Target, an HTH hxlR-type domain-containing protein from Spirochaetota: MAQAAAKAEAGRVCSTVERAFALLGKKWAGLIVHVLAGGPRHFCEVQQAIGSLSARMLAARMKELEAEGLVARTVETGSPVRVRYALTEKGRALEPALRGVEQWARKWLSS

Starting minibinder: DDDGDDDDEDSEADRRFTRNAIKIAKSVIREAADDPKFTLKDAKKKLERKLLKFLKKVGNPAPWKVFFVLLMIIMIEMPLKPLYKIMQ

The predicted pose of the binder on its target:
């Protein structure tokens, strides 16, 4: 009984892991979220922060992150018109993990 | 275009990388469910070891791959906690 319950829960955990990381494991997706965790950014600012990310790829990832409710897009009226991206409340829930990555990388990559 | 790996592609190699990393995480979760002596600390440590070895095999991995693996290592505790509550 306890073993059967553990196996059933492992199946649910595996399914959750697959769904979450299928999104975050798309090329550049995690780095984009990390950049936006530092605050709202315009499109070109995100592209510059990552460096080797084409505009086409960035636009595709933003659309996917927006569709999953992690990123919100705001059109800033003005001259010129600009688009700004920010994490939603759902996206900001990843912030503790993002801080953990920074701390882990600092220890692992220090020299 | 060229042999650069920073352009506008979702290559099969990139999809395979992500799929393989997820497969590693799932195998550790299944191991935890099958062995009551395999603690949460053991699971986190084994996942870290396997994913870093996997990342090292890629050789000079793109920054997004490194970030994804680190994020997976950090985040795995969240889904593992409910599993270990049931196993107690």
């Amino acid at each position: 009984m306890a073993q059967a319950a553990a196996k059933a829960e492992a199946g649910r955990v595996c399914s959750t892991v697959e769904r979450a990381f299928a999104l975050l494991g798309k090329k550049w997706a995690g780095l984009i979220v990390h950049v936006l965790a530092g605050g709202p950014r315009h499109f070109c600012e995100v592209q510059q922060a990552i460096g080797s990310l084409s505009a086409r790829m960035l636009a595709a990832r933003m659309k996917e992150l927006e569709a999953e409710g992690l990123v919100a897009r705001t059109v800033e009226t003005g001259s010129p018109v600009r688009v700004r991206y920010a994490l939603t409340e759902k996206g900001r829930a990843l912030e503790p993990a993002l801080r953990g990555v920074e701390q882990w990388a600092r220890k692992w990559l220090s020299s | 275009d060229d042999d650069g790996d920073d352009d506008d592609e979702d290559s099969e190699a990139d999809r395979r990388f992500t799929r393989n990393a997820i497969k590693i995480a799932k195998s550790v979760i299944r191991e935890a469910a099958d062995d009551p002596k395999f603690t949460l600390k053991d699971a986190k440590k084994k996942l870290e070891r396997k994913l870093l070895k996997f990342l090292k095999k890629v050789g000079n991995p793109a920054p997004w791959k490194v970030f994804f693996v680190l994020l997976m290592i950090i985040m795995i505790e969240m889904p593992l906690k409910p599993l270990y509550k049931i196993m107690q």

All structures and outcomes described here were computed, and none was measured experimentally.

## Variant 1

The binder edits Leu52Pro and Phe68Leu ranked far worse than the parent, the best design so far and here the starting sequence. In the parent, Leu52 in helix 2 had rested against target Trp104, and Phe68 in helix 3 had covered target Phe21, Leu24 and Gly25. The variant could not be placed reliably on the target. Proline lacks a backbone amide hydrogen and may have disrupted helix 2, although the edits were not separated. Both were discarded.

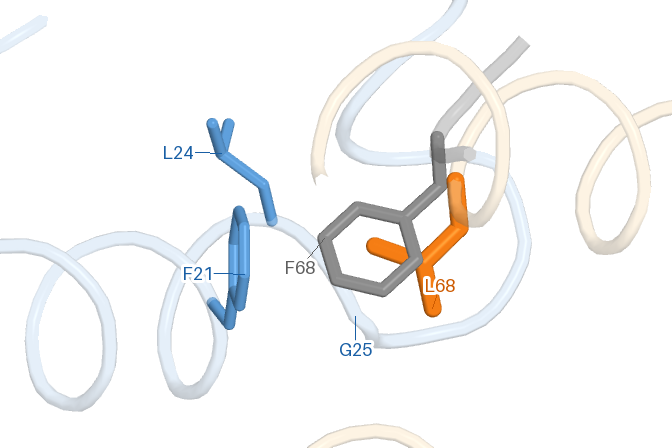
Phe68Leu near target Phe21, Leu24 and Gly25, with the old side chain in gray, the new one in orange and target residues in blue. These views use one predicted model apiece and draw its polar contacts as dashes; the text counts only contacts that most of the models share.

## Variant 2

With Asp14Glu and Ala33Asp, both in helix 1, predicted affinity was much lower. Binder Asp14 had formed a salt bridge with target Lys27, while Ala33 had grazed target Ala6 and Ala10. The edits lengthened one acidic side chain and introduced another beside a nonpolar surface. No dependable model of the complex emerged, leaving the cause unresolved, and the parent was retained.

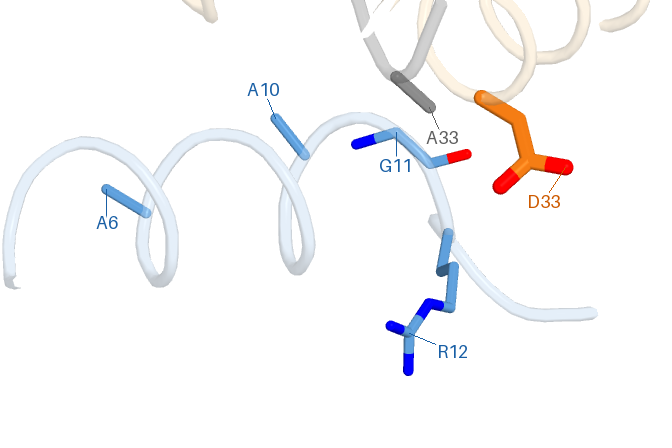
Ala33Asp beside target Ala6, Ala10, Gly11 and Arg12.

## Variant 3

Arg30Tyr, Ala33Asp and Leu83Glu together were predicted to weaken binding. Binder Tyr30 lay against target Ala10 and Cys14, and Asp33 also met Ala10. In helix 3, however, Glu83 kept none of the leucine's contacts with target Ala6, Glu9 and Ala10, and binder Ile86 lost its hold on Glu9. A carboxylate probably suited this partly nonpolar, partly acidic patch poorly, though it was not tested alone. None of the edits was kept.

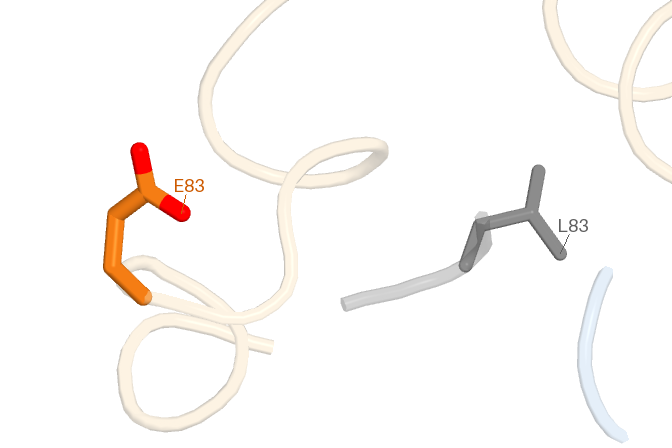
Leu83Glu, with the old binder overlaid on the new pose and no target residue near enough to draw.

## Variant 4

Predicted affinity decreased with Leu71Phe and Met75Arg in helix 3. Binder Phe71 reached target Phe21, Leu24, Leu94 and Ala97 but gave up the leucine's contact with Val101. Met75 had touched those same four residues, whereas Arg75 retained only Phe21 and Ala97. A charge in this hydrophobic pocket, crowding by the new ring, or both may have been responsible. The pair was dropped.

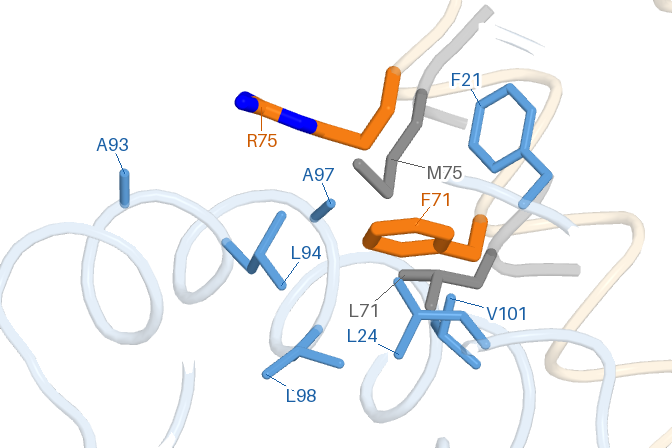
Leu71Phe and Met75Arg among target residues including Phe21, Leu24, Leu94, Ala97 and Val101.

## Variant 5

Combining Arg30Tyr with Ile86Ala was predicted to strengthen binding. Binder Arg30 had only brushed target Cys14, whereas the tyrosine settled against both Ala10 and Cys14, plausibly because a flat ring covers small side chains well. Ala86 stayed in contact with target Glu9 but no longer reached Ala5. The decline in variant 3, which also carried Tyr30, therefore more likely arose from its acidic edits. This design became the parent.

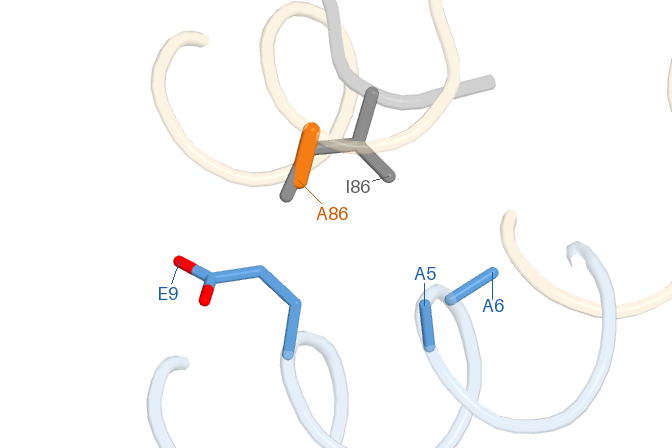
Ile86Ala near target Ala5, Ala6 and Glu9.

## Variant 6

Asp1Asn and Asp7Gly left the ranking essentially unchanged. Both lay in the binder's acidic N-terminal loop, where position 1 had no lasting contact with the target in either form. A backbone hydrogen bond from position 7 to target Lys27 gave way to a marginal contact, apparently at little cost. The parent stood.

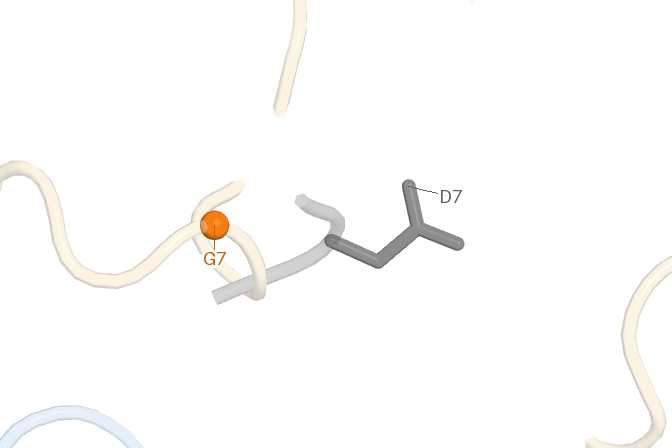
Asp7Gly, with the old binder superposed on the new pose and no target residue within drawing range.

## Variant 7

The helix 3 edits Phe67His and Pro79Ala increased predicted affinity. Binder His67 preserved the phenylalanine's contacts with target Gly30, Leu31 and His34 and added a hydrogen bond to His34, while no longer reaching Leu98 or Val101. Ala79 lost the proline's contact with target Val17 and only skimmed Val13. Nearby, binder Leu71 shifted from target Leu24 to Phe21. The new hydrogen bond, a more regular helix without proline, or both could account for the gain. Both edits were carried forward.

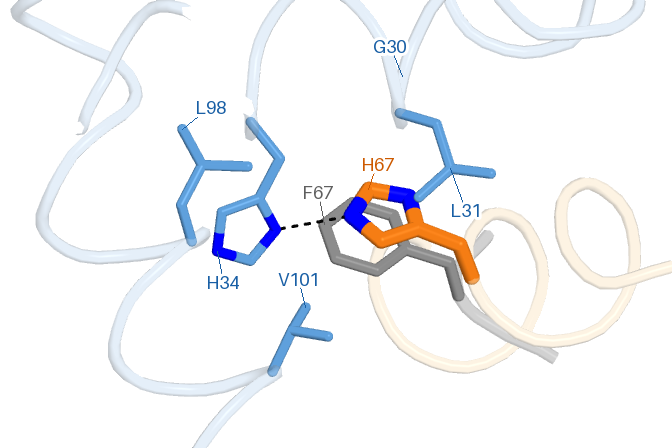
Phe67His with target Gly30, Leu31, His34, Leu98 and Val101.

## Variant 8

A variant carrying Asp6Glu, Ile29Met and Met87Gln ranked worse. In binder helix 1, Met29 kept target Val13 and Cys14 but lost Ala10, as did neighboring Tyr30. Near the binder's C terminus, polar Gln87 made only a faint contact with target Ala6, against which methionine had rested. Loop position 6 remained peripheral. Looser coverage of the target's alanine-rich helix may have outweighed new contacts from binder helix 3, and the edits were rejected.

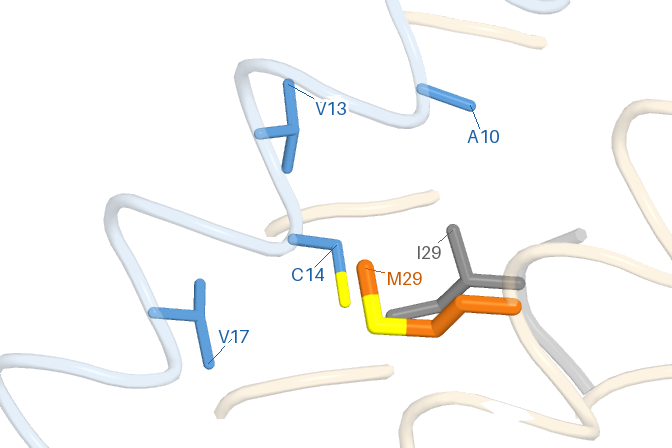
Ile29Met facing target Ala10, Val13, Cys14 and Val17.

## Variant 9

Asp10Glu, Phe68Leu and Ile76Val were jointly predicted to boost binding. Binder Glu10 maintained the salt bridge with target Arg61 and, perhaps through its extra reach, also lay against Lys27 and hydrogen-bonded to its backbone. Binder Asp8 gained contacts with target Ser54 and Met57. The smaller Leu68 still covered target Phe21 and Gly25, and Val76 still met Val17. No edit was isolated, but the tolerance of Leu68 pointed to Pro52 as the likelier problem in variant 1. All three entered the parent.

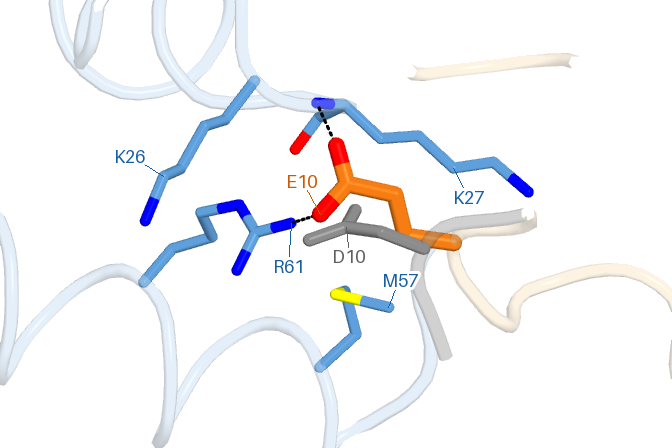
Asp10Glu with target Lys26, Lys27, Met57 and Arg61.

## Variant 10

Lys26Arg with Met72Phe gave a lower predicted affinity. Binder Arg26 kept the salt bridge to target Glu18 and the contact with Cys14, but no longer lay closely along Glu18. Phe72 added target Val17 to the existing Phe21 contact. Meanwhile, binder Tyr30 lost target Gly11 and binder Met78 lost Pro96. The bulkier side chains may have disturbed the fit, although the contacts gave no clear explanation. Neither edit was adopted.

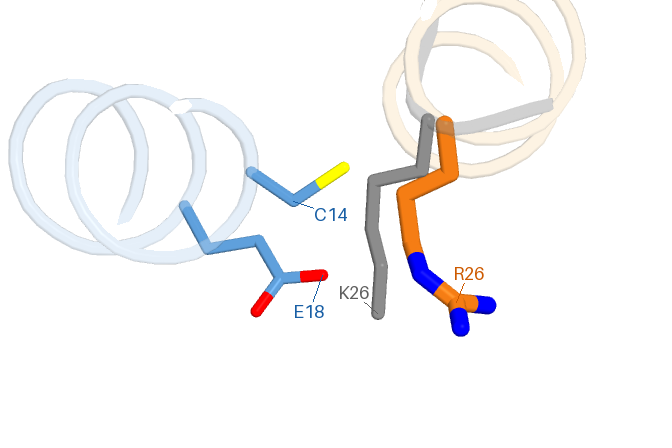
Lys26Arg beside target Cys14 and Glu18.

## Variant 11

After Gly4Ala, Asp8Gly and Ile74Ser, predicted affinity was about the same. Binder position 4 stayed off the interface. Gly8 gave up the aspartate's hydrogen bonds to target Trp28 and Ser54. In helix 3, Ser74 lost target Val101 and Trp104 but remained against Ala97 and Gly100, forming a hydrogen bond to the Ala97 backbone. The contacts did not explain why these losses mattered so little. The parent was kept.

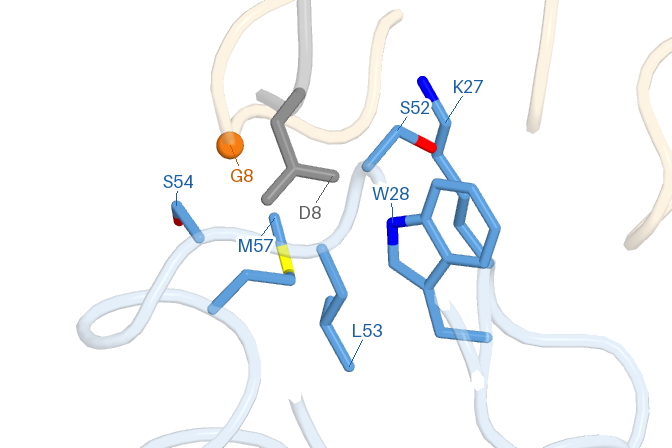
Asp8Gly near target Lys27, Trp28, Ser52, Leu53, Ser54 and Met57.

## Variant 12

Asp7Gly and Asp8Gly together ranked level with the parent. Binder position 8 again lost its hydrogen bonds, while Gly7 formed backbone hydrogen bonds with target Ser54. The flexible loop seemed able to exchange one polar contact for another, suggesting that Asp8 was dispensable. The edits were not retained.

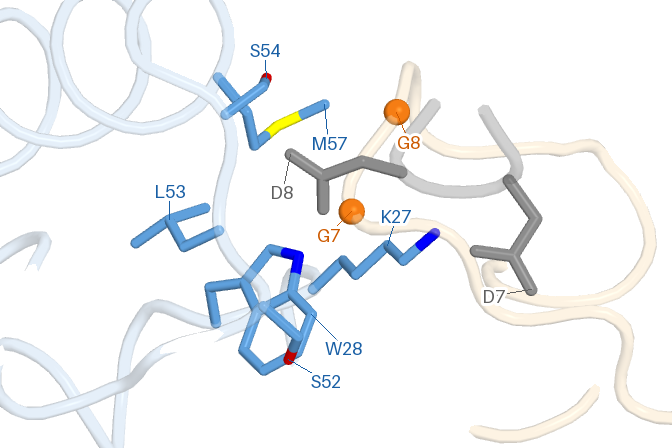
Asp7Gly and Asp8Gly near target Lys27, Trp28, Ser54 and Met57.

## Variant 13

Asp1Asn and Asp7Gly, repeated on the current parent, had no appreciable effect on predicted affinity. Binder Asn1 remained free of the target, and Gly7 gained a backbone hydrogen bond to target Lys27. As in variant 6, this bond seemed to count for little, and the parent was unchanged.

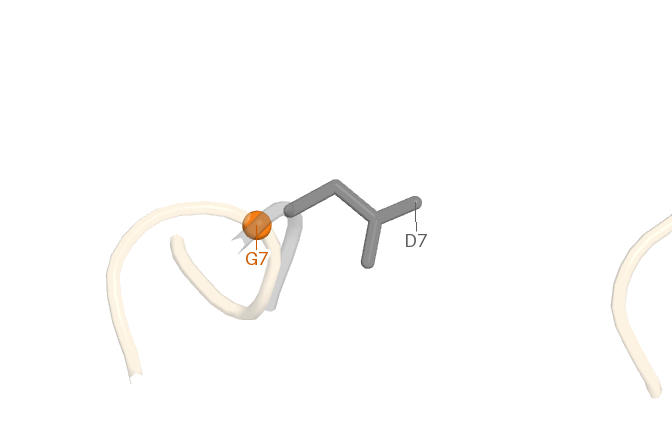
Asp7Gly, with no target residue close enough to show.

## Variant 14

Asp3Asn and Phe54His ranked neither better nor worse. Binder position 3 in the loop and position 54 in helix 2 made no persistent target contact before or after, consistent with that result. Binder Asp34 gained a salt bridge with target Lys7, while binder Met78 lost target Pro96. Both edits were set aside.

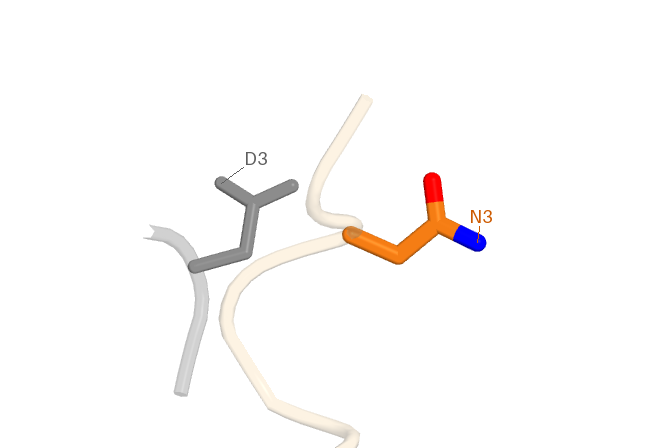
Asp3Asn, with the old binder overlaid on the new pose and no target residue in range.

## Variant 15

Predicted affinity held steady with Asp7Gly and Lys57Asp. Neither binder position engaged the target consistently in either design, which probably explained why even a charge reversal in helix 2 was tolerated. The parent remained in place.

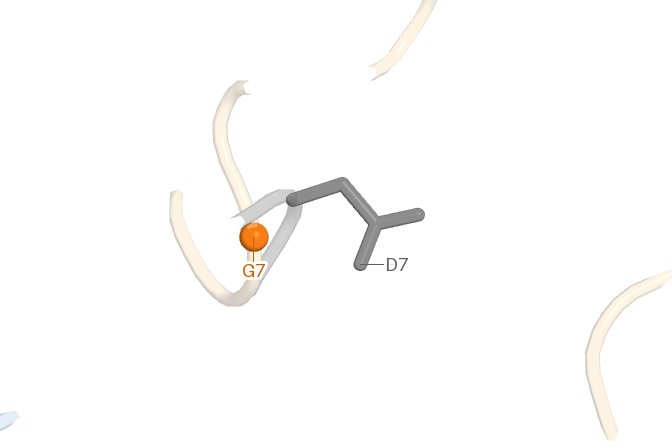
Asp7Gly, with no target residue sufficiently near to be drawn.

## Variant 16

Asp7Gly paired with Asp34Ala ranked about the same as the parent. Binder Gly7 brushed target Lys27, Trp28 and Ser52, while binder Asp8 lost its contact with target Met57 and its hydrogen bond to the Ser54 backbone. Position 34 in helix 1 only skirted target Gln3 as either residue. These peripheral contacts appeared unimportant, and neither edit was kept.

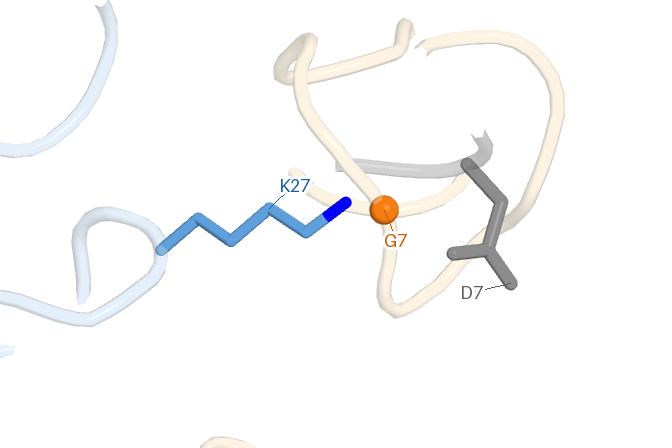
Asp7Gly near target Lys27.

## Final design and target preferences

Variant 9 was the best design overall and ranked far better than the start, with a confidently predicted interface. It carried Asp10Glu, Arg30Tyr, Phe67His, Phe68Leu, Ile76Val, Pro79Ala and Ile86Ala.

Final sequence: DDDGDDDDEESEADRRFTRNAIKIAKSVIYEAADDPKFTLKDAKKKLERKLLKFLKKVGNPAPWKVHLVLLMIIMVEMALKPLYKAMQ

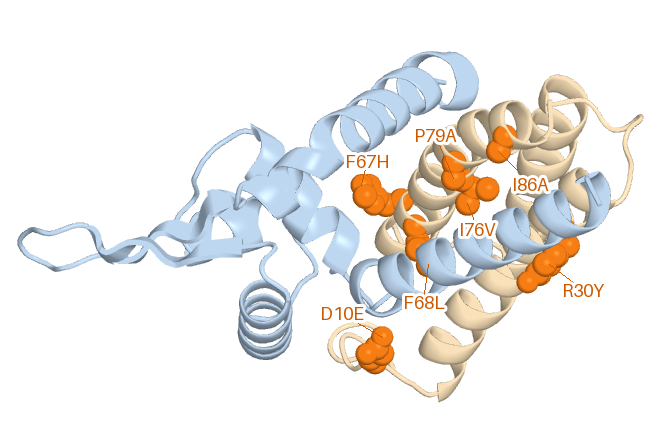
The complete final complex, with the target in pale blue, the binder in pale orange and side chains that differ from the start as orange spheres.

The predictions favored a hydrophobic face on binder helix 3, with Leu68, Leu70, Leu71, Met72 and Met75 covering the target surface formed by Phe21, Leu24, Leu94, Ala97, Val101 and Trp104. At its edge, binder His67 supplied a ring able to hydrogen-bond with target His34, and position 79 did well without proline. The target's helix from Ala6 to Cys14 was best matched by nonpolar or aromatic side chains, namely binder Ile29, Tyr30, Ala33, Leu83 and Met87. Complementary charges bordered these surfaces, pairing binder Glu10 with target Arg61, binder Asp14 with target Lys27 and binder Lys26 with target Glu18.

Because edits were always tested in combination, individual preferences remained inferences. The predictions argued against proline at binder position 52, charge at 33, 75 or 83, a polar residue at 87, and bulkier residues at 26, 71 or 72. They were largely indifferent to the edits tried in the binder's first eight residues and at positions 34, 54 and 57.